# A nanobody against the strands and loops of SepF

The target is SepF, a bacterial cell division protein, here from the Terrabacteria group. The site mixes two kinds of chemistry: β-strands rich in valine, leucine and isoleucine, and charged or polar residues in the strands and nearby loops. A binder has to cover nonpolar surface without stranding polar groups that would otherwise be in water. All structures and binding effects described here are predicted by computation, and none has been measured.

Target sequence: MADAGHRVPEVLVIVPTSFEEIPHVVQALREYKSVVLNLAAMSPDYTQRTIDFITGGTHAMDGNCERIGEGIFLFTPNCVRVSNQNQTSSV

Starting nanobody: QVQLQQSGGGLVQAGGSLRLSCAASGRTSDIKIVGWFRQAPGKEREFVGGIDLRDSGTTYADSVRGRFTISRDDAKATVYLQMNSLKPEDTAVYYCATVVDYYDGDEPVIELIWGQGTQVTVSS

Residues are numbered sequentially along each chain, with no antibody numbering scheme. Every round edits the nanobody and is judged against the working design, the best one so far. At the outset this is the starting sequence, which the model cannot place on SepF with confidence.

## CDR3 along the target's strands

Round 1 makes the CDR3 edit V99L, and by the model the nanobody becomes far more likely to bind. A well-defined complex appears, with the new leucine resting against target L74. Leucine is one carbon longer than valine, and that extra reach plausibly lets it meet the nonpolar face of the strands. The edit enters the working design.

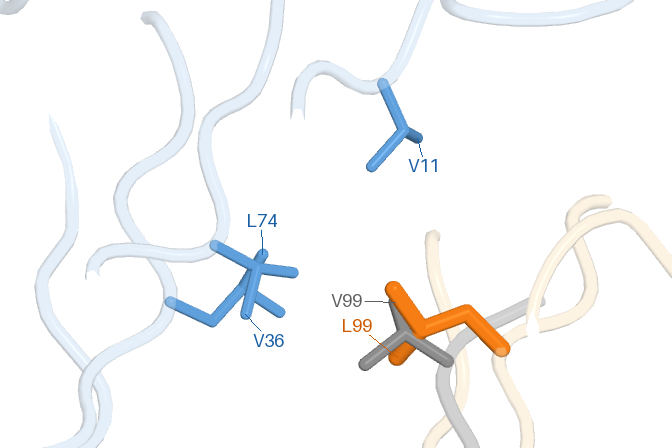
V99L near target V11, V36 and L74, with the old side chain in gray, the new one in orange and target residues in blue. The close-ups each come from a single predicted structure, whose polar contacts are dashed; only those that persist from model to model count as bonds in the text.

Round 2 tries E107K, which leaves the predicted likelihood of binding about the same. The glutamate lies against target R81 and forms a salt bridge with it, whereas the lysine only grazes it. Elsewhere, binder W114 picks up target N86. Tolerance of a charge reversal suggests that this ion pair contributes little on balance. E107 stays.

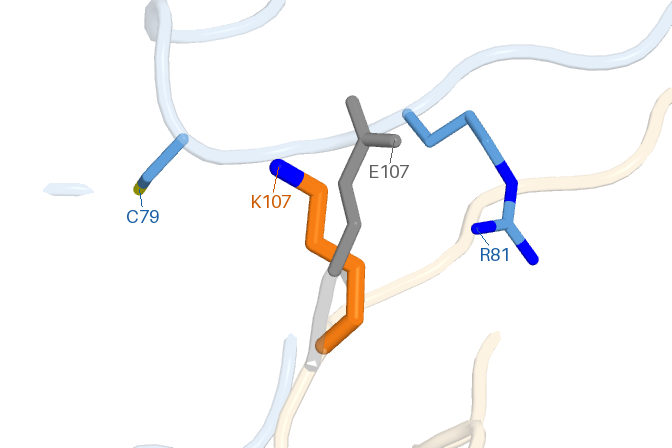
E107K beside target C79 and R81.

Round 3 combines Y103D with I110W. The model finds this variant far less likely to bind and can no longer position it reliably. In the working design, Y103 lies against target H6 and R7 and hydrogen-bonds to the backbone of A4 and R7. Binder I110 touches target P9 and V80, while its backbone pairs with R81 and S83. Either the lost aromatic ring or the added bulk could be responsible, and neither edit is kept.

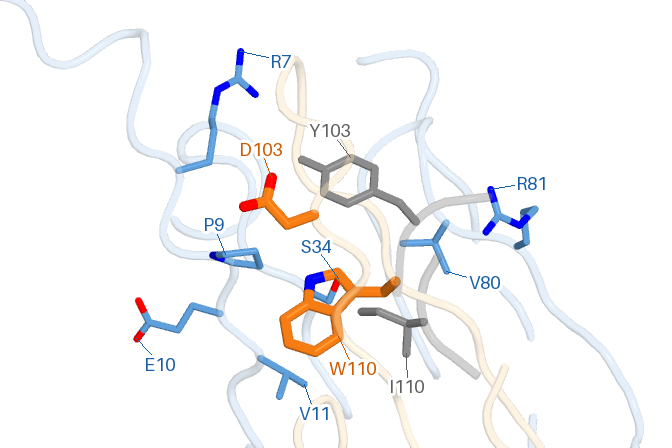
Y103D and I110W among target R7, P9, V11, V80 and R81.

In round 4, P108S makes no real difference to the modelled chance of binding. Serine preserves the proline's backbone hydrogen bond with target R81 and its contact with V80, and adds P9, while binder Y103 stops leaning on target R7. The backbone bond evidently forms without proline's rigid ring. The working design is unchanged.

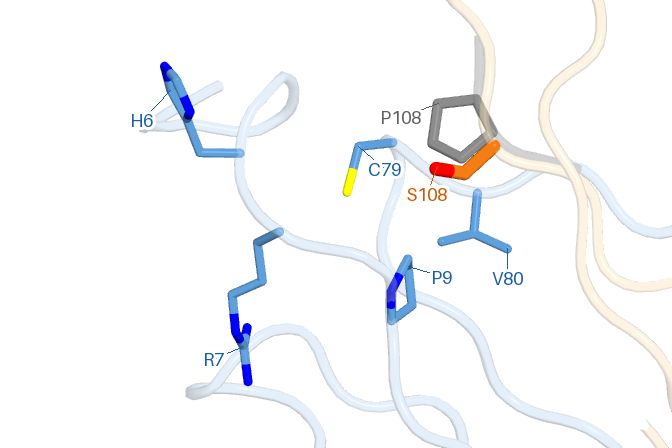
P108S with target H6, R7, P9, C79 and V80.

Round 5 brings L99F, and binding becomes less likely by the model. Phenylalanine reaches target V36 and I68 as well as the L74 that leucine touches, so the extra contacts do not account for the result. Since valine also fares worse here, the position may call for an intermediate size, with a rigid ring fitting awkwardly. Leucine remains.

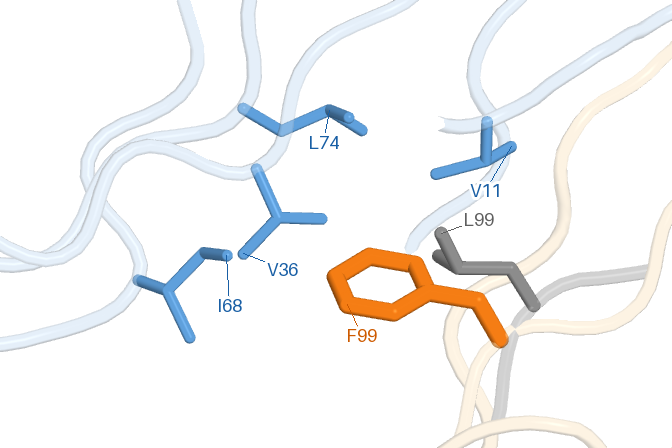
L99F facing target V11, V36, I68 and L74.

Round 6 pairs I110S with E111N, giving a nanobody that the model rates far less likely to bind. No dependable complex emerges. Beforehand, I110 supplies nonpolar contact with target P9 and V80 and backbone bonds to R81 and S83, and binder E111 rests on target S83. A small polar serine could leave the nonpolar patch uncovered, but its effect cannot be separated from the asparagine's. Both edits are dropped.

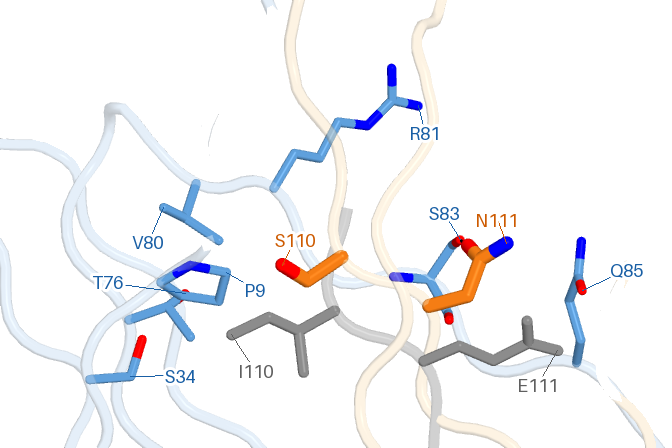
I110S and E111N near target P9, V80, R81, S83 and Q85.

## The base of CDR3 and its CDR2 neighbour

With L112I in round 7, the nanobody is more likely to bind, by the model. Isoleucine retains leucine's backbone hydrogen bond with target S83 and its contact with N84, and also reaches I68 and L74. Binder W114 gains target N86. The two side chains are isomers, so shape is the probable cause: branching next to the backbone favors an extended strand and may aim the side chain toward the nonpolar face. The working design takes on I112.

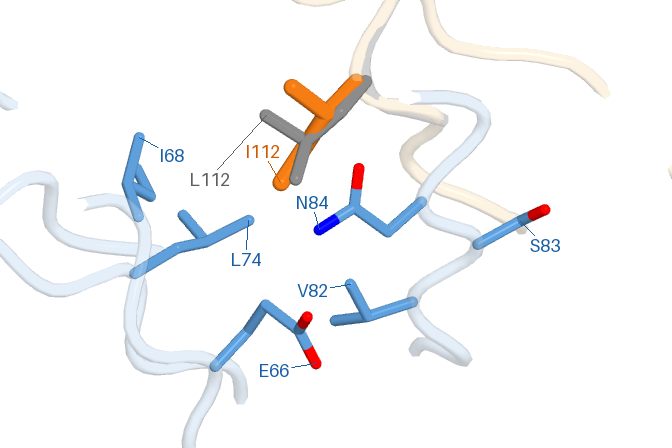
L112I among target I68, L74, V82, S83 and N84.

Round 8 shortens the next residue with I113V, and the predicted prospect of binding holds about level. Isoleucine only brushes target Q85, and valine makes no lasting contact with SepF. Binder W114 also lets go of target N86. Position 113 seems peripheral, so one carbon matters little, and the edit is not adopted.

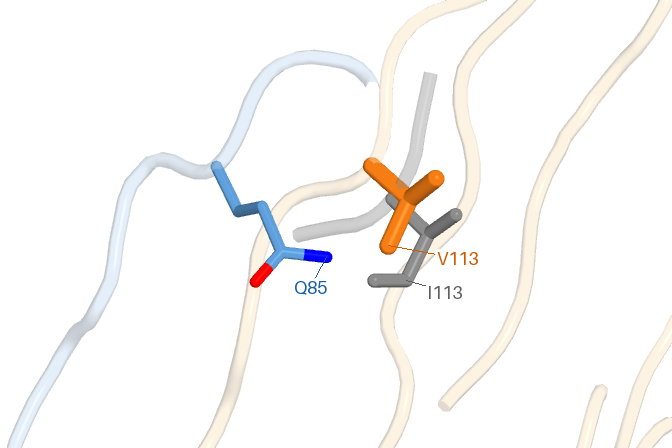
I113V next to target Q85.

Round 9 moves to CDR2 with R54M, which the model judges less likely to bind. Arginine hydrogen-bonds to the backbone of target V11, while methionine has no persistent partner. The bond from binder Y103 to the backbone of target R7 disappears too. Methionine is long like arginine but has no donor in its side chain, which suggests that the polar tip is what counts. R54 is retained.

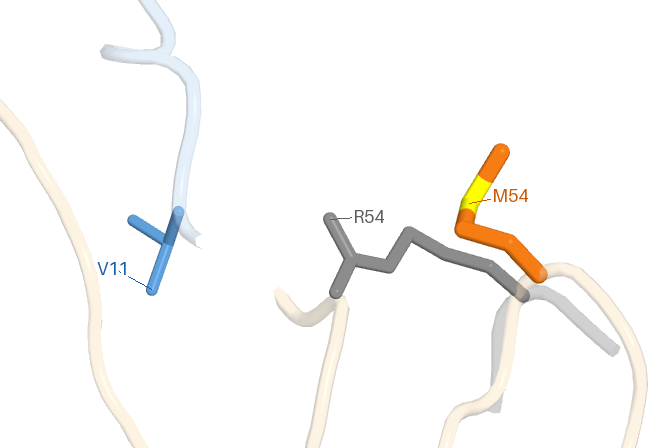
R54M beside target V11.

After I112H in round 10, predicted binding is far less likely. The model cannot settle on a complex, where isoleucine had offered contacts with target I68, L74 and N84 and a backbone bond to S83. Both leucine and isoleucine support a complex, so a flat, polar imidazole is probably a poor match for these aliphatic neighbours. Isoleucine stays.

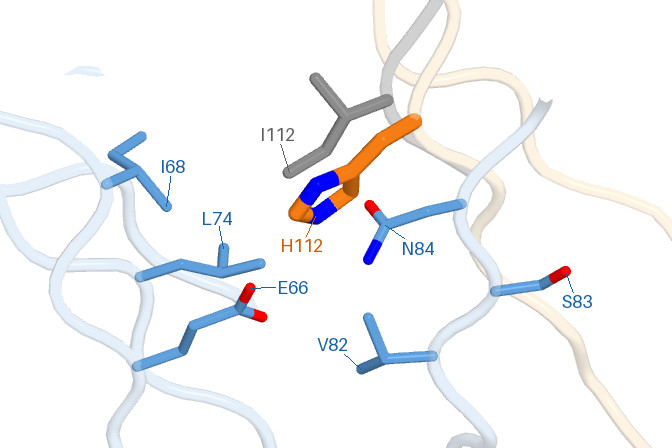
I112H with target E66, I68, L74, V82, S83 and N84.

## CDR3 and CDR1 around the target's N-terminal segment

Round 11 tests I110T, and the variant is less likely to bind according to the model. Threonine keeps the backbone hydrogen bonds with target R81 and S83 but loses isoleucine's contact with V80. Both residues are β-branched, so the comparison suggests that strand pairing is helped by a larger nonpolar side chain alongside it. The edit is set aside.

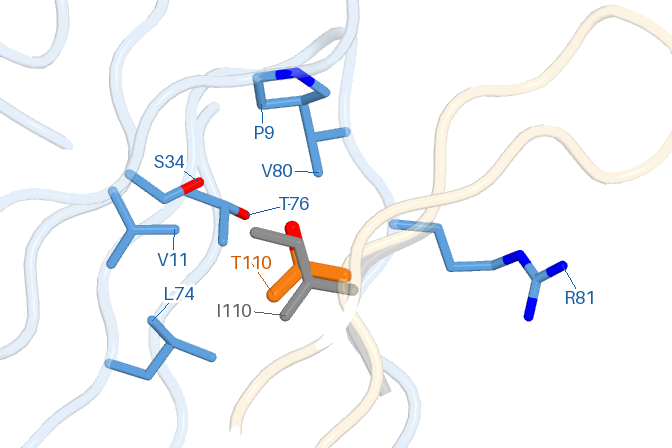
I110T near target P9, V11, L74, V80 and R81.

Round 12 makes Y103D alone, and the model considers the result more likely to bind. Tyrosine lies against target R7 and bonds to its backbone, whereas aspartate only skims R7 and V8. Binder L99, V109 and E111 also lose their contacts with target L74, R81 and S83, respectively. The contacts do not explain the gain, though a negative charge near an arginine could help. D103 joins the working design. The result also points to I110W as the likely problem in round 3, although position 112 has changed since then.

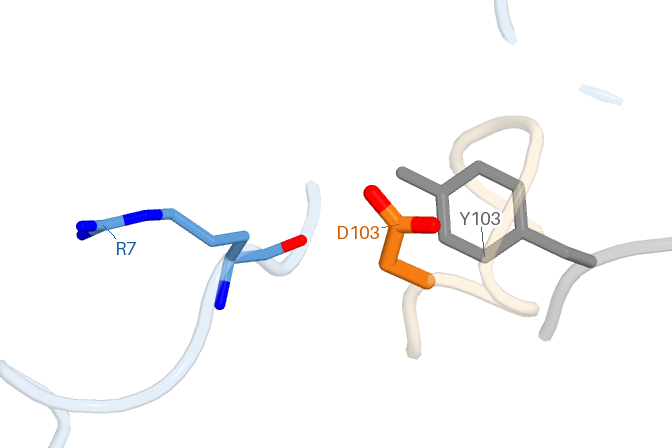
Y103D beside target R7, with the old binder laid onto the new pose.

In round 13, the CDR1 edit I33A lowers the modelled likelihood of binding. Isoleucine sits against target V13, which alanine can scarcely reach. Binder V109 and E111 regain target R81 and S83, yet the variant still falls behind. Trimming the side chain to a methyl group probably uncovers part of the nonpolar strand surface. I33 is kept.

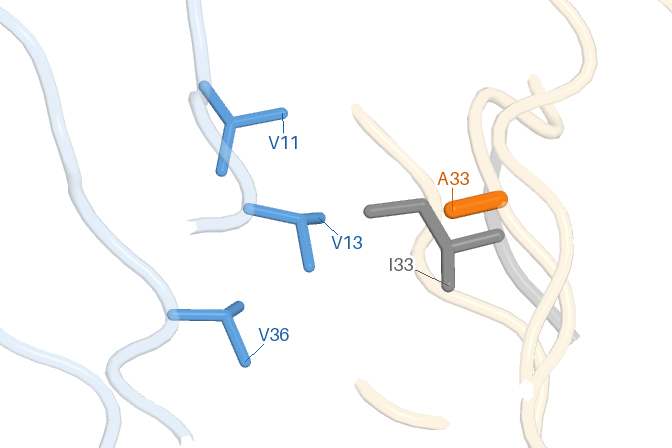
I33A facing target V11, V13 and V36.

Round 14 introduces Y102F and D104S together, leaving the nanobody about as likely to bind as before, by the model. Either ring at 102 makes only glancing contact with target V8 and P9, and phenylalanine also grazes R7. Serine gives up aspartate's salt bridge to target R81 and remains only lightly in touch with it. Unless the edits offset each other, neither the hydroxyl nor this ion pair matters much. Neither edit goes forward.

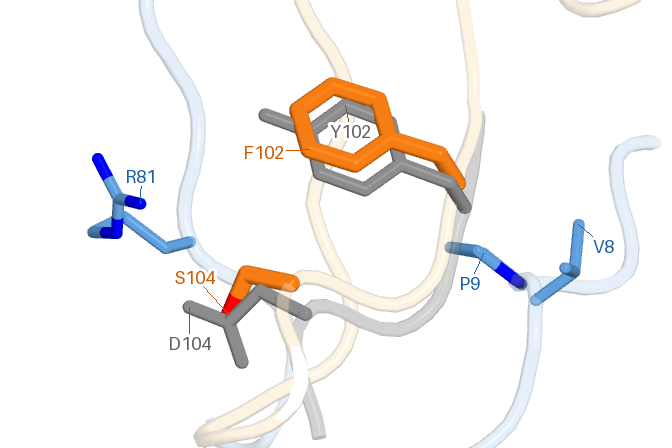
Y102F and D104S with target V8, P9 and R81.

P108W, in round 15, leaves the model's estimate of binding essentially where it was. Tryptophan keeps proline's contact with target P9 and the backbone bond to R81, and adds V80, while binder V109 comes against target R81. With serine tolerated earlier, position 108 appears to serve mainly through its backbone and to have room to spare. Proline stays.

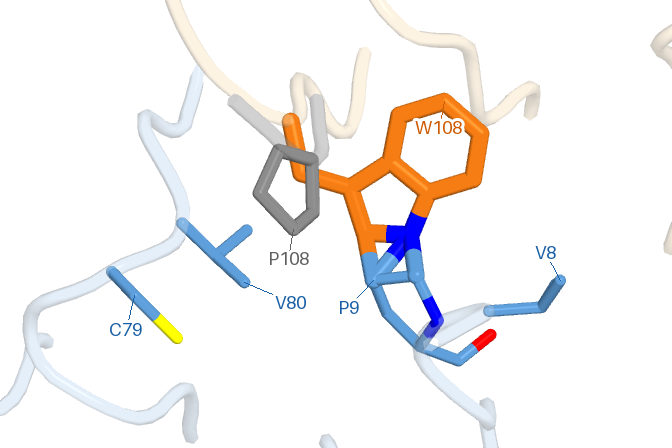
P108W near target V8, P9, C79 and V80.

Round 16 substitutes I110Y, and the nanobody is far less likely to bind in the model's view. Isoleucine fits against target V11 and V80 with its backbone bonded to R81 and S83, but with tyrosine no trustworthy arrangement is found. A large ring may not fit while the two backbones stay close enough to pair, a reading consistent with the tryptophan variant. The working design keeps I110.

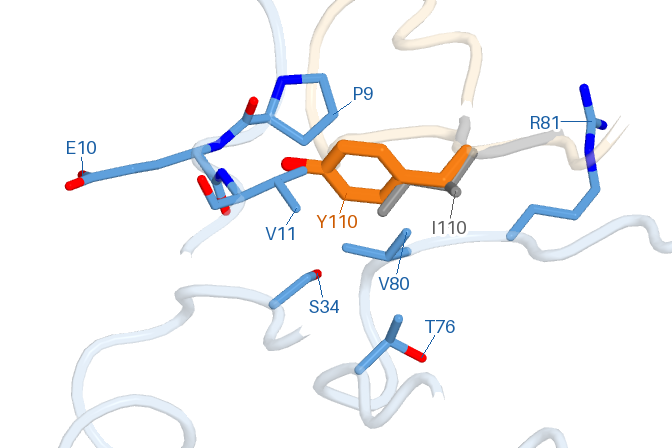
I110Y among target P9, V11, T76, V80 and R81, with the variant laid onto the earlier design's pose.

Round 17 places K32P in CDR1, making binding less likely by the model. Neither residue holds a contact with SepF, and binder L99, P108 and V109 actually gain target L74, V80 and R81, respectively. The contacts therefore offer no explanation. Proline restricts the backbone and removes an amide hydrogen, which might disturb the loop beside binder I33. The edit is discarded.

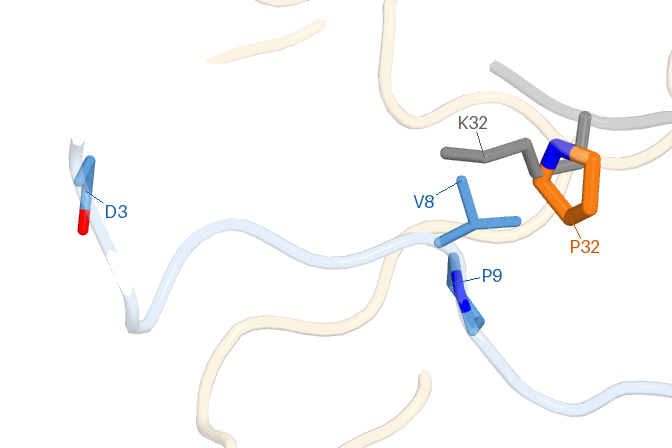
K32P with target D3, V8 and P9.

Round 18 tries I110E, for which the model predicts a far lower chance of binding. The complex becomes uncertain, so isoleucine's contacts with target V11 and V80 and its backbone bonds to R81 and S83 have no reliable counterpart. Placing a carboxylate among nonpolar side chains probably costs too much in lost hydration, even with target R81 close by. I110 remains.

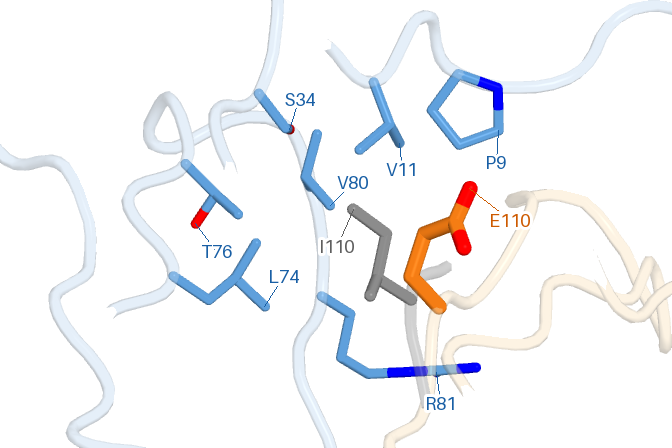
I110E near target P9, V11, L74, V80 and R81, with the variant laid onto the earlier design's pose.

Round 19 joins D101S to D103L, and by the model this nanobody is more likely to bind. Position 101 touches target P9 both before and after. At 103, aspartate's faint contact with target R7 and V8 gives way to leucine lying against H6, R7 and V8. Binder D106, P108 and V109 gain target H6, V80 and R81, respectively. Closer packing or the removal of negative charge could be helping, and neither edit can be credited alone. Both enter the working design.

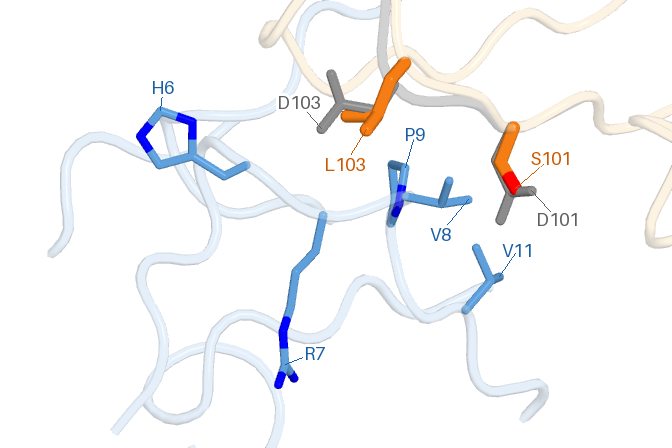
D101S and D103L along target H6, R7, V8, P9 and V11.

## The assembled interface

The design from round 19 is the best overall. It differs from the start by V99L, D101S, Y103L (by way of aspartate) and L112I. The model places it confidently and finds it far more likely to bind than the starting nanobody.

Final nanobody: QVQLQQSGGGLVQAGGSLRLSCAASGRTSDIKIVGWFRQAPGKEREFVGGIDLRDSGTTYADSVRGRFTISRDDAKATVYLQMNSLKPEDTAVYYCATLVSYLDGDEPVIEIIWGQGTQVTVSS

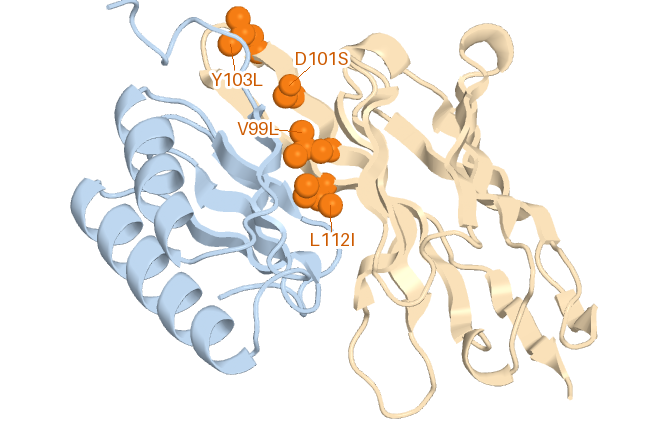
The whole final complex, with the target in pale blue, the binder in pale orange and side chains that differ from the start as orange spheres.

## What SepF wants from a binder

The predictions favor a CDR3 that pairs with the target like an added strand. In the final complex, the backbones of binder P108, I110 and I112 hydrogen-bond along target R81, S83 and Q85. Position 110, now against target P9, L74 and V80, is especially selective, and isoleucine beats every alternative tried. Isoleucine is also preferred at 112, as is leucine at 99, although their contacts shift between designs: here I112 lies on target N84 and L99 on V11.

Around this core, the predictions favor a substantial nonpolar side chain at binder 33 for target V13, and arginine at 54 for the backbone of target V11. Binder S101 and L103 suit the target's N-terminal loop, as judged together. Framework residues F37, F47 and W114 cover target N38, I68, I72 and N86 between them, and binder E44 forms a salt bridge with target R67, but no round tests these positions.

Binder positions 108 and 113 tolerate the changes tried, and the salt bridges from 104 and 107 to target R81 each look dispensable, though they are never removed together. The predictions argue against aromatic, polar or charged side chains at 110, histidine at 112, valine or phenylalanine at 99, and proline at 32. Throughout, a well-matched side chain is a better guide than a larger set of contacts.